How does a nanobody hold the mixed strand face of an FHA domain?

The target is an FHA domain-containing protein from Anaerovibrio, and the chemical problem is that its site offers no single kind of surface. Greasy side chains sit on neighbouring β-strands beside an acid, an arginine and several uncharged polar groups, with loops at the edges. FHA domains are best known for recognising phosphothreonine. A binder here has to cover the greasy parts without stranding the polar ones.

Target sequence: MAKDAKPVVEDIYAESQITPDEAVLTVLEAADEAMVGRRFAFGQSISIGRGADNDIVIQDGYVSHHHAVVELMNNLYVIQDLGSVNRTYVNGQEINGRQYLQSGDIINIGTVSFQFGR
Starting nanobody sequence: QVQLQESGGGLVQAGGSLRLSCAGSGRTFSKKPMAWFRQAPGKEREFVSSIYWDGSVTVYRDSVKGRFTIARDNAANAVYLQMNSLKPEDTAVYYCAAYAGGGGYSYWGQGTQVTVSS

Here is the predicted structure of the unmutated complex.
């Protein structure tokens, strides 16, 4: 019997979607209505893009294959634009490479708006 | 177009409580994520809390978690901020804001002053 082991039956992880040390991106707005209201919990990093190898996959022609990543750096979350065609916006402002995030920040990538929370 | 009016601010001793209200007008109030921001003199406006249009997601800045509770009543076109265990550091003008899409909060009230004395 595993106390801290992998989620063999997924019951333990299904009961706790967010831990105290995790951050969450919540979709506030998206062209794909199925995405609206979804929560994406992560600890160290989360990648965002149109490519299937991203953690958050956005089927949106305005989103680059590898568009952005959010990473925990020295207890601060940083969003980084990975050279996207249509850029990444935080609170309505295009970011220049990297930017710190704080709870409540709105991130726009293509047609999707995320709210960051930690 | 949405018009927002805050109320409920005032002077309170540390450890006390206040309940802020935000009255909204306009047909789309009930379909907008709403937030509270605050601004102390000489400081930048900062996020306090937000609530999704159906109430399903709430976000708080770290320094108010467990002390502040955001709620909304869509039938009344209102958003509330219950502020408990107030500290002098909570002294600020508190603003209600509505998410407008496209990466930010574009509708703002005029603010209500909260002053917490020690």
């Amino acid at each position: 019997m595993a106390k801290d082991a992998k989620p063999v039956v997924e019951d333990i992880y299904a009961e706790s979607q967010i831990t105290p040390d995790e951050a969450v991106l919540t979709v506030l707005e998206a062209a794909d209505e199925a995405m609206v209201g979804r929560r994406f919990a992560f600890g160290q990093s989360i990648s965002i893009g149109r490519g299937a190898d991203n953690d958050i996959v956005i089927q949106d022609g305005y989103v680059s294959h590898h568009h952005a990543v959010v990473e925990l750096m020295n207890n601060l979350y940083v969003i980084q634009d990975l050279g996207s065609v249509n850029r990444t916006y935080v609170n309505g402002q295009e970011i220049n490479g990297r930017q710190y995030l704080q709870s409540g920040d709105i991130i726009n990538i293509g047609t999707v708006s995320f709210q960051f929370g930690r | 177009q949405v018009q927002l009016q805050e109320s409920g601010g005032g002077l309170v001793q540390a450890g006390g409580s206040l309940r802020l209200s935000c009255a909204g007008s306009g047909r789309t109030f009930s379909k907008k994520p709403m937030a509270w921001f605050r601004q102390a003199p000489g400081k930048e406006r900062e996020f306090v809390s937000s609530i999704y249009w159906d109430g399903s997601v709430t976000v708080y800045r770290d320094s108010v978690k467990g002390r502040f509770t955001i709620a909304r009543d869509n039938a009344a076109n209102a958003v509330y901020l219950q502020m408990n265990s107030l500290k002098p550091e909570d002294t600020a003008v508190y603003y209600c804001a509505a998410y407008a899409g496209g990466g930010g909060y574009s509708y703002w009230g005029q603010g209500t002053q909260v002053t917490v004395s020690s």

Numbering is sequential along each chain, not an antibody scheme. The complexes were modelled on a computer, and the binding outcomes are predictions drawn from those models, not measurements.

In the starting model, CDR2 supplied Ser50, Tyr52, Val57 and Val59, which met the target's Gln115, Leu28, Thr26 and Arg39. CDR3 supplied Tyr99 and Tyr105, near the target's Glu29, Ile106, Ser113 and Gln115. Framework residues Phe47 and Lys65 held the edge. Each design below changed one residue of the incumbent, the best design so far, and replaced it only if predicted to bind better.

1. The first design put alanine in place of Tyr52, in CDR2. Predicted affinity after this substitution stood below that of the incumbent, the starting nanobody, which was kept. Tyr52 had lain against the target's Leu28, while Ala52 had no reliably modelled placement. Probably the short side chain left too little greasy surface to cover Leu28.

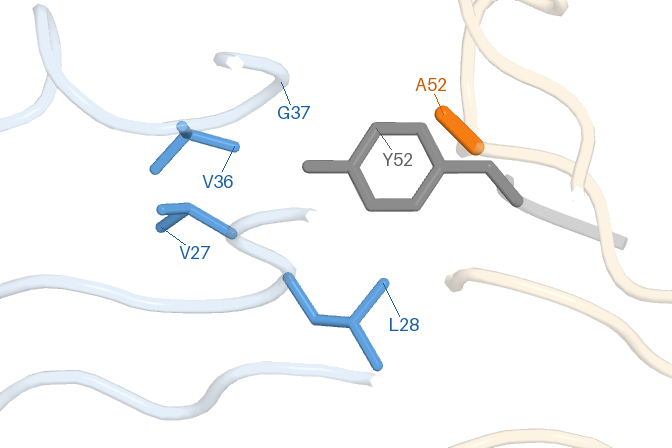
Close-up of alanine (orange) in place of Tyr52 (gray), with target residues Val27, Leu28, Val36 and Gly37 in blue. Here and below, any dashes link polar atoms that lie close in one sampled model; only those that persist from model to model count as bonds in the text.

2. Next came threonine in place of Ser50, also in CDR2. The way I see it, this was a predicted loss for binding, and the incumbent stayed. Ser50 had hydrogen-bonded to the target's Gln115. Threonine keeps a hydroxyl, but the model could not place it with confidence; its extra methyl may have been unwelcome there.

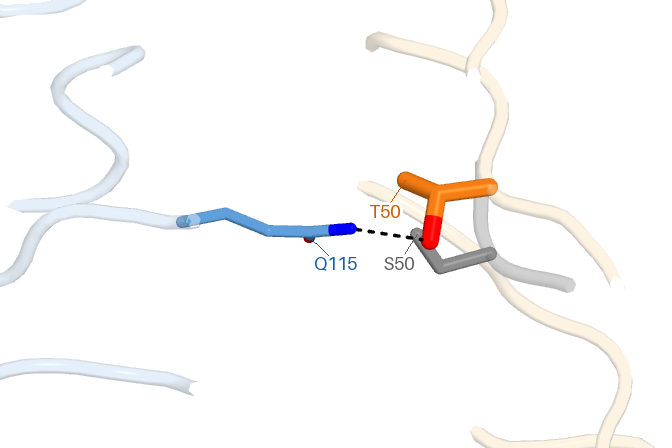
Close-up of threonine in place of Ser50, near the target's Gln115.

3. This design carried threonine in place of Gly103, in CDR3. Its modelled binding outperformed that of the incumbent, so Thr103 was carried forward. Gly103 had made only slight contact with the target; Thr103 rested against Gly92 and Asn108. The backbone of neighbouring Gly102 also gained hydrogen bonds to Asn108 and Ser113. A small, partly polar side chain plausibly suits this polar edge.

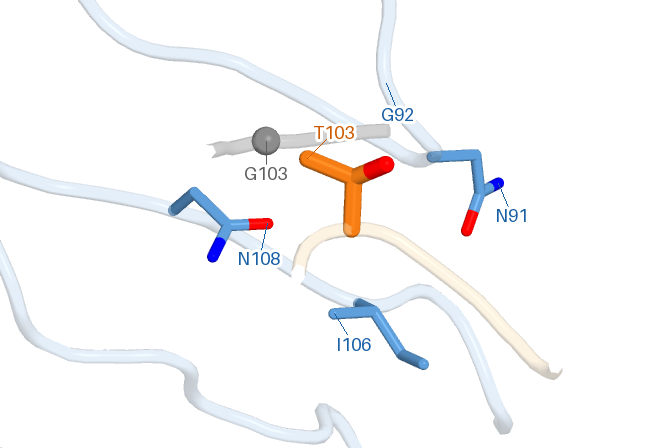
Close-up of threonine in place of Gly103, with target residues Asn91, Gly92, Ile106 and Asn108.

4. Isoleucine in place of Gly55, in CDR2, was the next substitution. Introducing it was predicted to lower binding to the target, and the incumbent was retained. Neither Gly55 nor Ile55 held a steady contact with the target, so the contacts don't explain the drop. Lost glycine flexibility in the loop is one possibility.

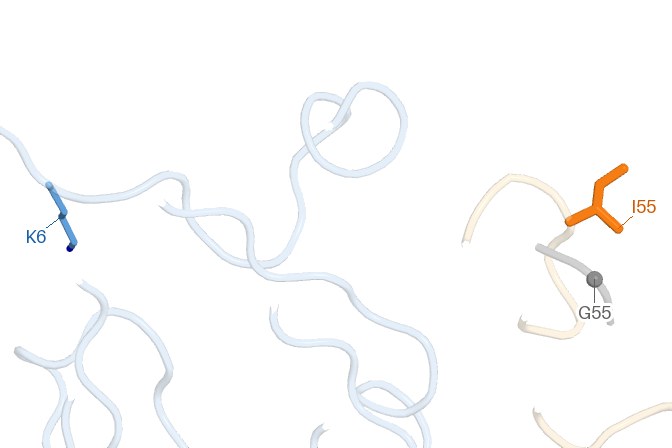
Close-up of isoleucine in place of Gly55, with the target's Lys6.

5. Here tryptophan stood in place of Tyr99, in CDR3. Computed affinity after the substitution stood below that of the incumbent, which remained. Tyr99 had packed on Leu28 and Ile106 and hydrogen-bonded to Glu29 and Ser113. Trp99 kept the packing and the bond to Glu29, but only packed against Ser113, and the binder's Tyr105 lost its packing on Ile106. The bulkier ring apparently didn't make up for these polar and neighbouring losses.

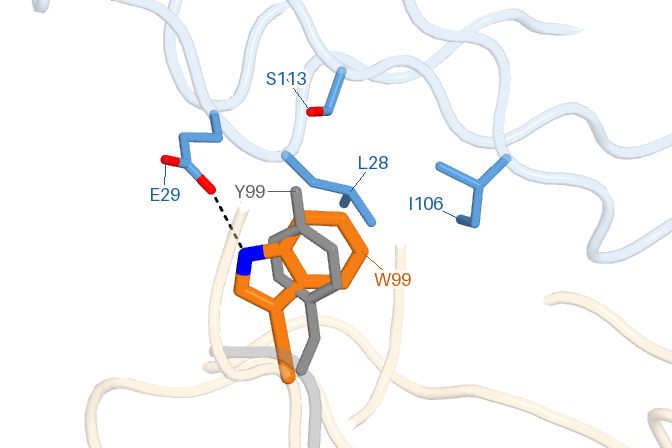
Close-up of tryptophan in place of Tyr99, with target residues Leu28, Glu29, Ile106 and Ser113.

6. Glutamine in place of Val59, at the end of CDR2, followed. The way I see it, this was a large predicted loss for binding, and the incumbent stood. Val59 had packed on the target's Ser103 and Gly117. Gln59 kept Gly117 and gained a hydrogen bond to Gln115, while Tyr105 lost its packing on Ile106. Other contacts appeared nearby, including Phe47 on Gln115, so the contact changes alone don't account for so large a drop. The cost of burying a polar side chain may contribute.

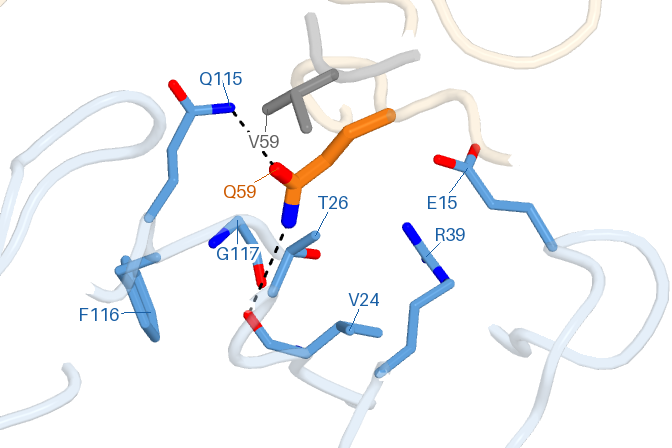
Close-up of glutamine in place of Val59, with target residues including Arg39, Gln115 and Gly117.

7. This design returned to CDR3, with phenylalanine in place of Tyr99. The variant's predicted binding underperformed that of the incumbent, which was kept. Phe99 still packed on Leu28 and Ile106, but the hydrogen bonds to Glu29 and Ser113 were gone. Since phenylalanine is tyrosine without the hydroxyl, the likeliest reading is that the hydroxyl was earning its place.

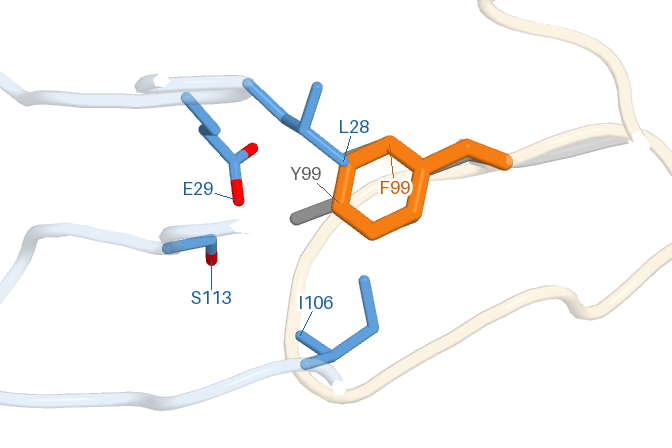
Close-up of phenylalanine in place of Tyr99, with target residues Leu28, Glu29, Ile106 and Ser113.

8. Leucine in place of Thr103 was tried next in CDR3. Introducing it was predicted to lower binding by a wide margin, so Thr103 stayed in the incumbent. Thr103 had rested on Gly92 and Asn108; Leu103 had no dependable modelled position. A larger, wholly greasy side chain probably sits poorly beside a polar asparagine.

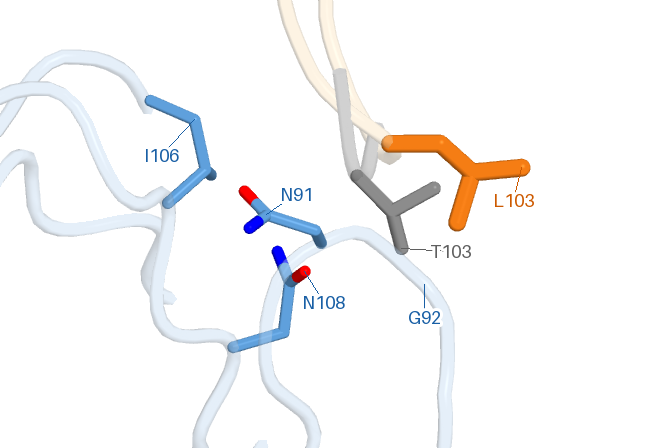
Close-up of leucine in place of Thr103, with target residues Asn91, Gly92, Ile106 and Asn108.

9. In CDR2, tyrosine went in place of Val57. Predicted affinity after this substitution stood far above that of the incumbent, and Tyr57 was carried forward. Val57 had packed on the target's Thr26 and Arg39; Tyr57 packed on Val24 and Arg39, and the binder's Ser56 gained a hydrogen bond to Arg39. A broad aromatic ring can cover both a greasy valine and the long arginine side chain, which likely helped.

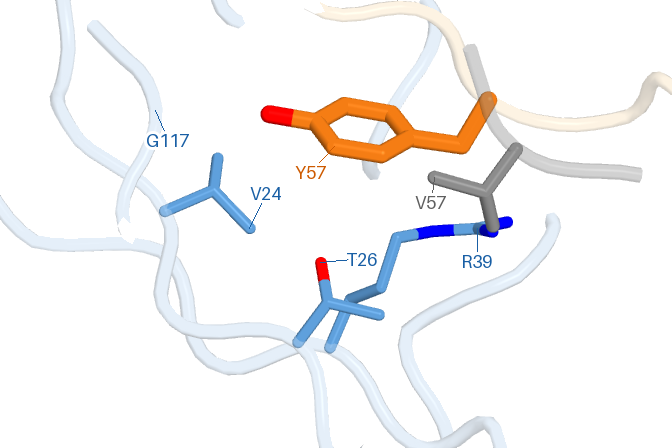
Close-up of tyrosine in place of Val57, with target residues Val24, Thr26, Arg39 and Gly117.

10. Valine in place of Tyr105, in CDR3, came next. The way I see it, this was a heavy predicted loss for binding, and the incumbent remained. Tyr105 had hydrogen-bonded to the target's Gln115. Valine cannot make that bond through its side chain, and Val105 had no trustworthy placement in the model.

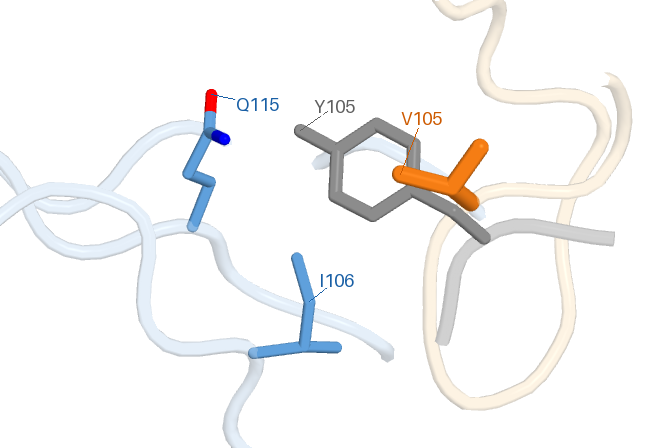
Close-up of valine in place of Tyr105, with target residues Ile106 and Gln115.

11. This design had glutamate in place of Ser56, in CDR2. Its modelled binding fell far short of the incumbent's, so Ser56 was kept. Ser56 had hydrogen-bonded to Arg39. Glu56 carried a charge opposite to arginine's, yet it lost that contact and only grazed Ile12. Small packing gains by Tyr52 and Thr103 evidently didn't compensate.

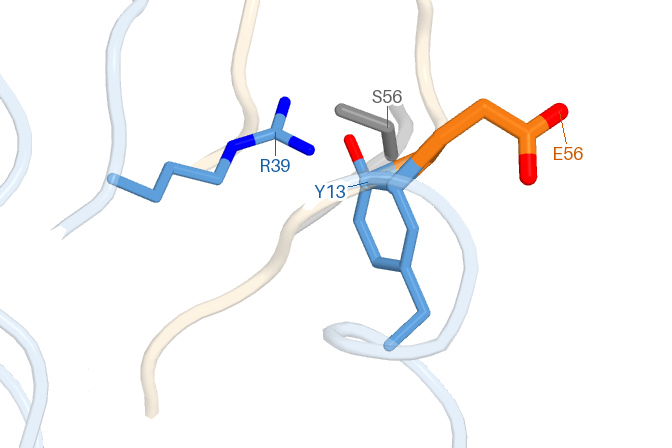
Close-up of glutamate in place of Ser56, with target residues Tyr13 and Arg39.

12. Aspartate in place of Tyr57 was the next CDR2 substitution. Introducing it was predicted to lower binding greatly, and the incumbent kept Tyr57. Asp57 did form a salt bridge with Arg39 and packed on Thr26, but contact with Val24 vanished, as did the Ser56 hydrogen bond to Arg39 and the Val59 packing on Ser103. The new charge pair probably couldn't replace the lost aromatic surface.

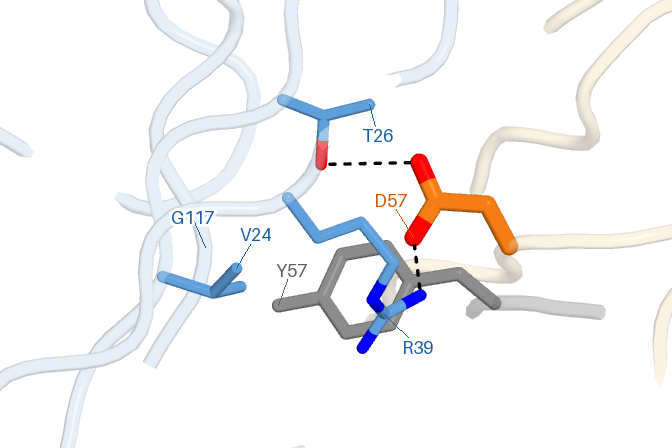
Close-up of aspartate in place of Tyr57, with target residues Val24, Thr26, Arg39 and Gly117.

13. Isoleucine then took the place of Ser50. Computed affinity after the substitution stood far below that of the incumbent, which was retained. Ile50 packed on Gln115 where Ser50 had hydrogen-bonded to it. Around it, Tyr52 gave up its contacts with Gly37 for others on Thr26 and Gln115, Trp53 reached Leu28, and Ser56 lost its bond to Arg39. A bulky greasy group seems a poor partner for the polar glutamine.

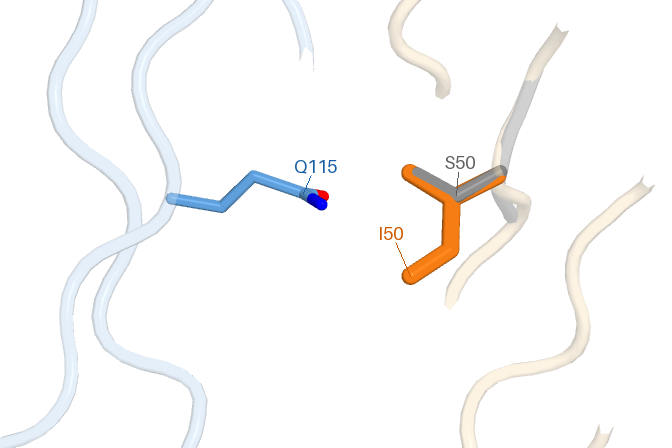
Close-up of isoleucine in place of Ser50, near the target's Gln115, with the old binder laid onto the new pose.

14. Leucine in place of Tyr57 was next. The way I see it, this was a large predicted loss for binding, and the incumbent held. Leu57 packed on Thr26 and Arg39 but not on Val24, and the whole binder shifted on the target. Greasiness without the aromatic ring was apparently not enough.

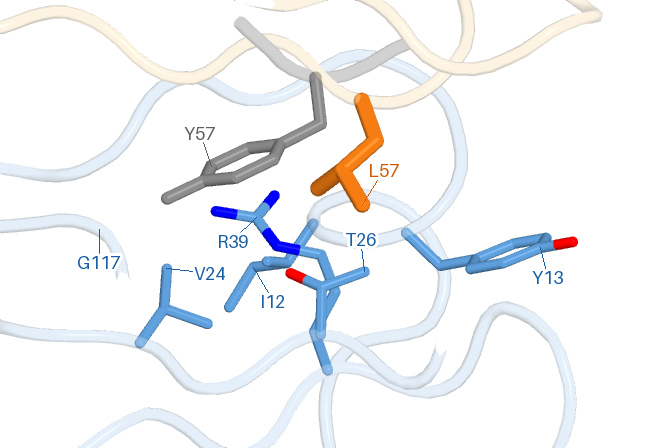
Close-up of leucine in place of Tyr57, with target residues including Val24, Thr26 and Arg39.

15. This design placed methionine at position 52, in place of Tyr52. Its predicted binding outperformed the incumbent's, and Met52 was carried forward. Tyr52 had packed on Leu28 and Gly37 and hydrogen-bonded to the backbone of Gly37. Met52 gave up that bond but packed on Thr26 and Leu28, while Pro33 gained packing on Leu28 and Trp53 on Val36 and Gly37. A long, flexible, greasy side chain plausibly suits this patch.

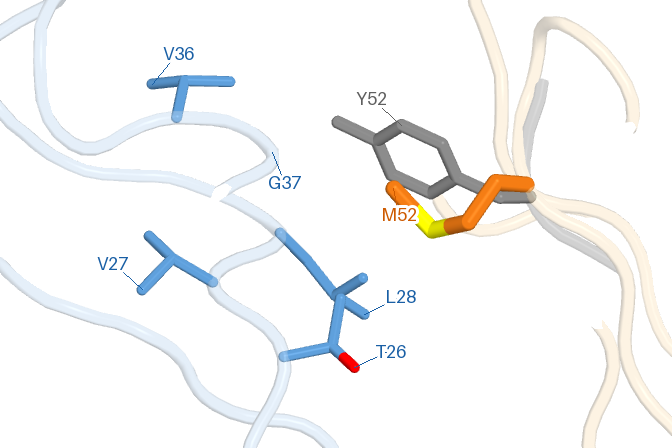
Close-up of methionine in place of Tyr52, with target residues Thr26, Val27, Leu28, Val36 and Gly37.

16. Isoleucine in place of Tyr57 followed. Introducing it was predicted to lower binding, and Tyr57 stayed in the incumbent. Ile57 packed on Thr26 and Arg39 and lost Val24. As a greasy side chain with no ring, it likely offered less cover than tyrosine.

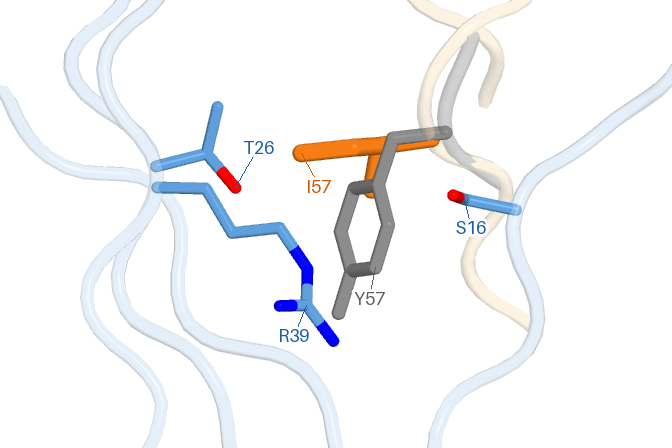
Close-up of isoleucine in place of Tyr57, with target residues Ser16, Thr26 and Arg39 and the old binder laid onto the new pose.

17. Arginine in place of Tyr57 was also modelled. Predicted affinity after this substitution stood far below that of the incumbent, which was kept. Arg57 still packed on Arg39 but lost Val24. Two positive charges side by side would be expected to repel.

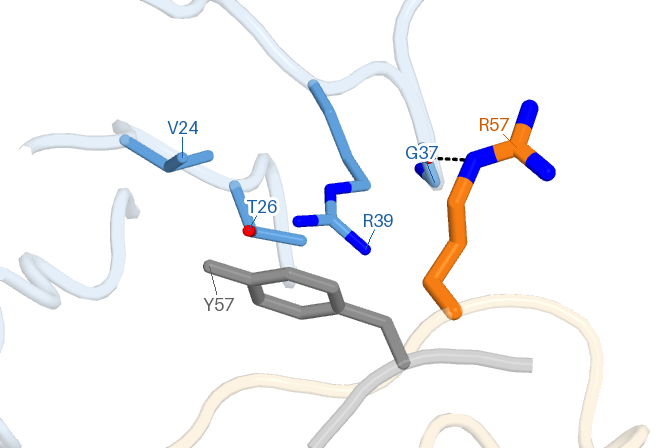
Close-up of arginine in place of Tyr57, with target residues Val24, Thr26, Gly37 and Arg39.

The best design overall was therefore the start with Thr103, Tyr57 and Met52 together, predicted to bind far better than the starting nanobody.

Final nanobody sequence: QVQLQESGGGLVQAGGSLRLSCAGSGRTFSKKPMAWFRQAPGKEREFVSSIMWDGSYTVYRDSVKGRFTIARDNAANAVYLQMNSLKPEDTAVYYCAAYAGGTGYSYWGQGTQVTVSS

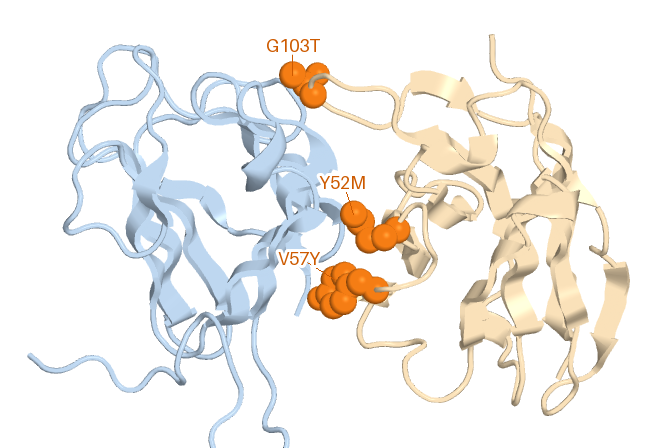
The whole final complex, with the target pale blue, the binder pale orange, and the side chains that differ from the start shown as orange spheres.

What does this target want from a binder? The predictions favor a broad aromatic at position 57, over Val24 and Arg39: tyrosine did better than valine, leucine, isoleucine, aspartate or arginine. Arg39 tempts one to add an acid, but acids at 56 and 57 both fared badly, even where a salt bridge formed.

Position 52 favors a long, greasy side chain over Thr26 and Leu28, with methionine ahead of tyrosine and alanine too small. Position 99 favors tyrosine, which joins packing on Leu28 and Ile106 to hydrogen bonds with Glu29 and Ser113; neither phenylalanine nor tryptophan kept all of that.

Near Gln115, keep the small serine at 50 and the tyrosine at 105. At 103, by Gly92 and Asn108, threonine was favored over both glycine and leucine. Keep valine at 59 and glycine at 55 too, though the contacts explain those preferences less well, and only one alternative was modelled at each.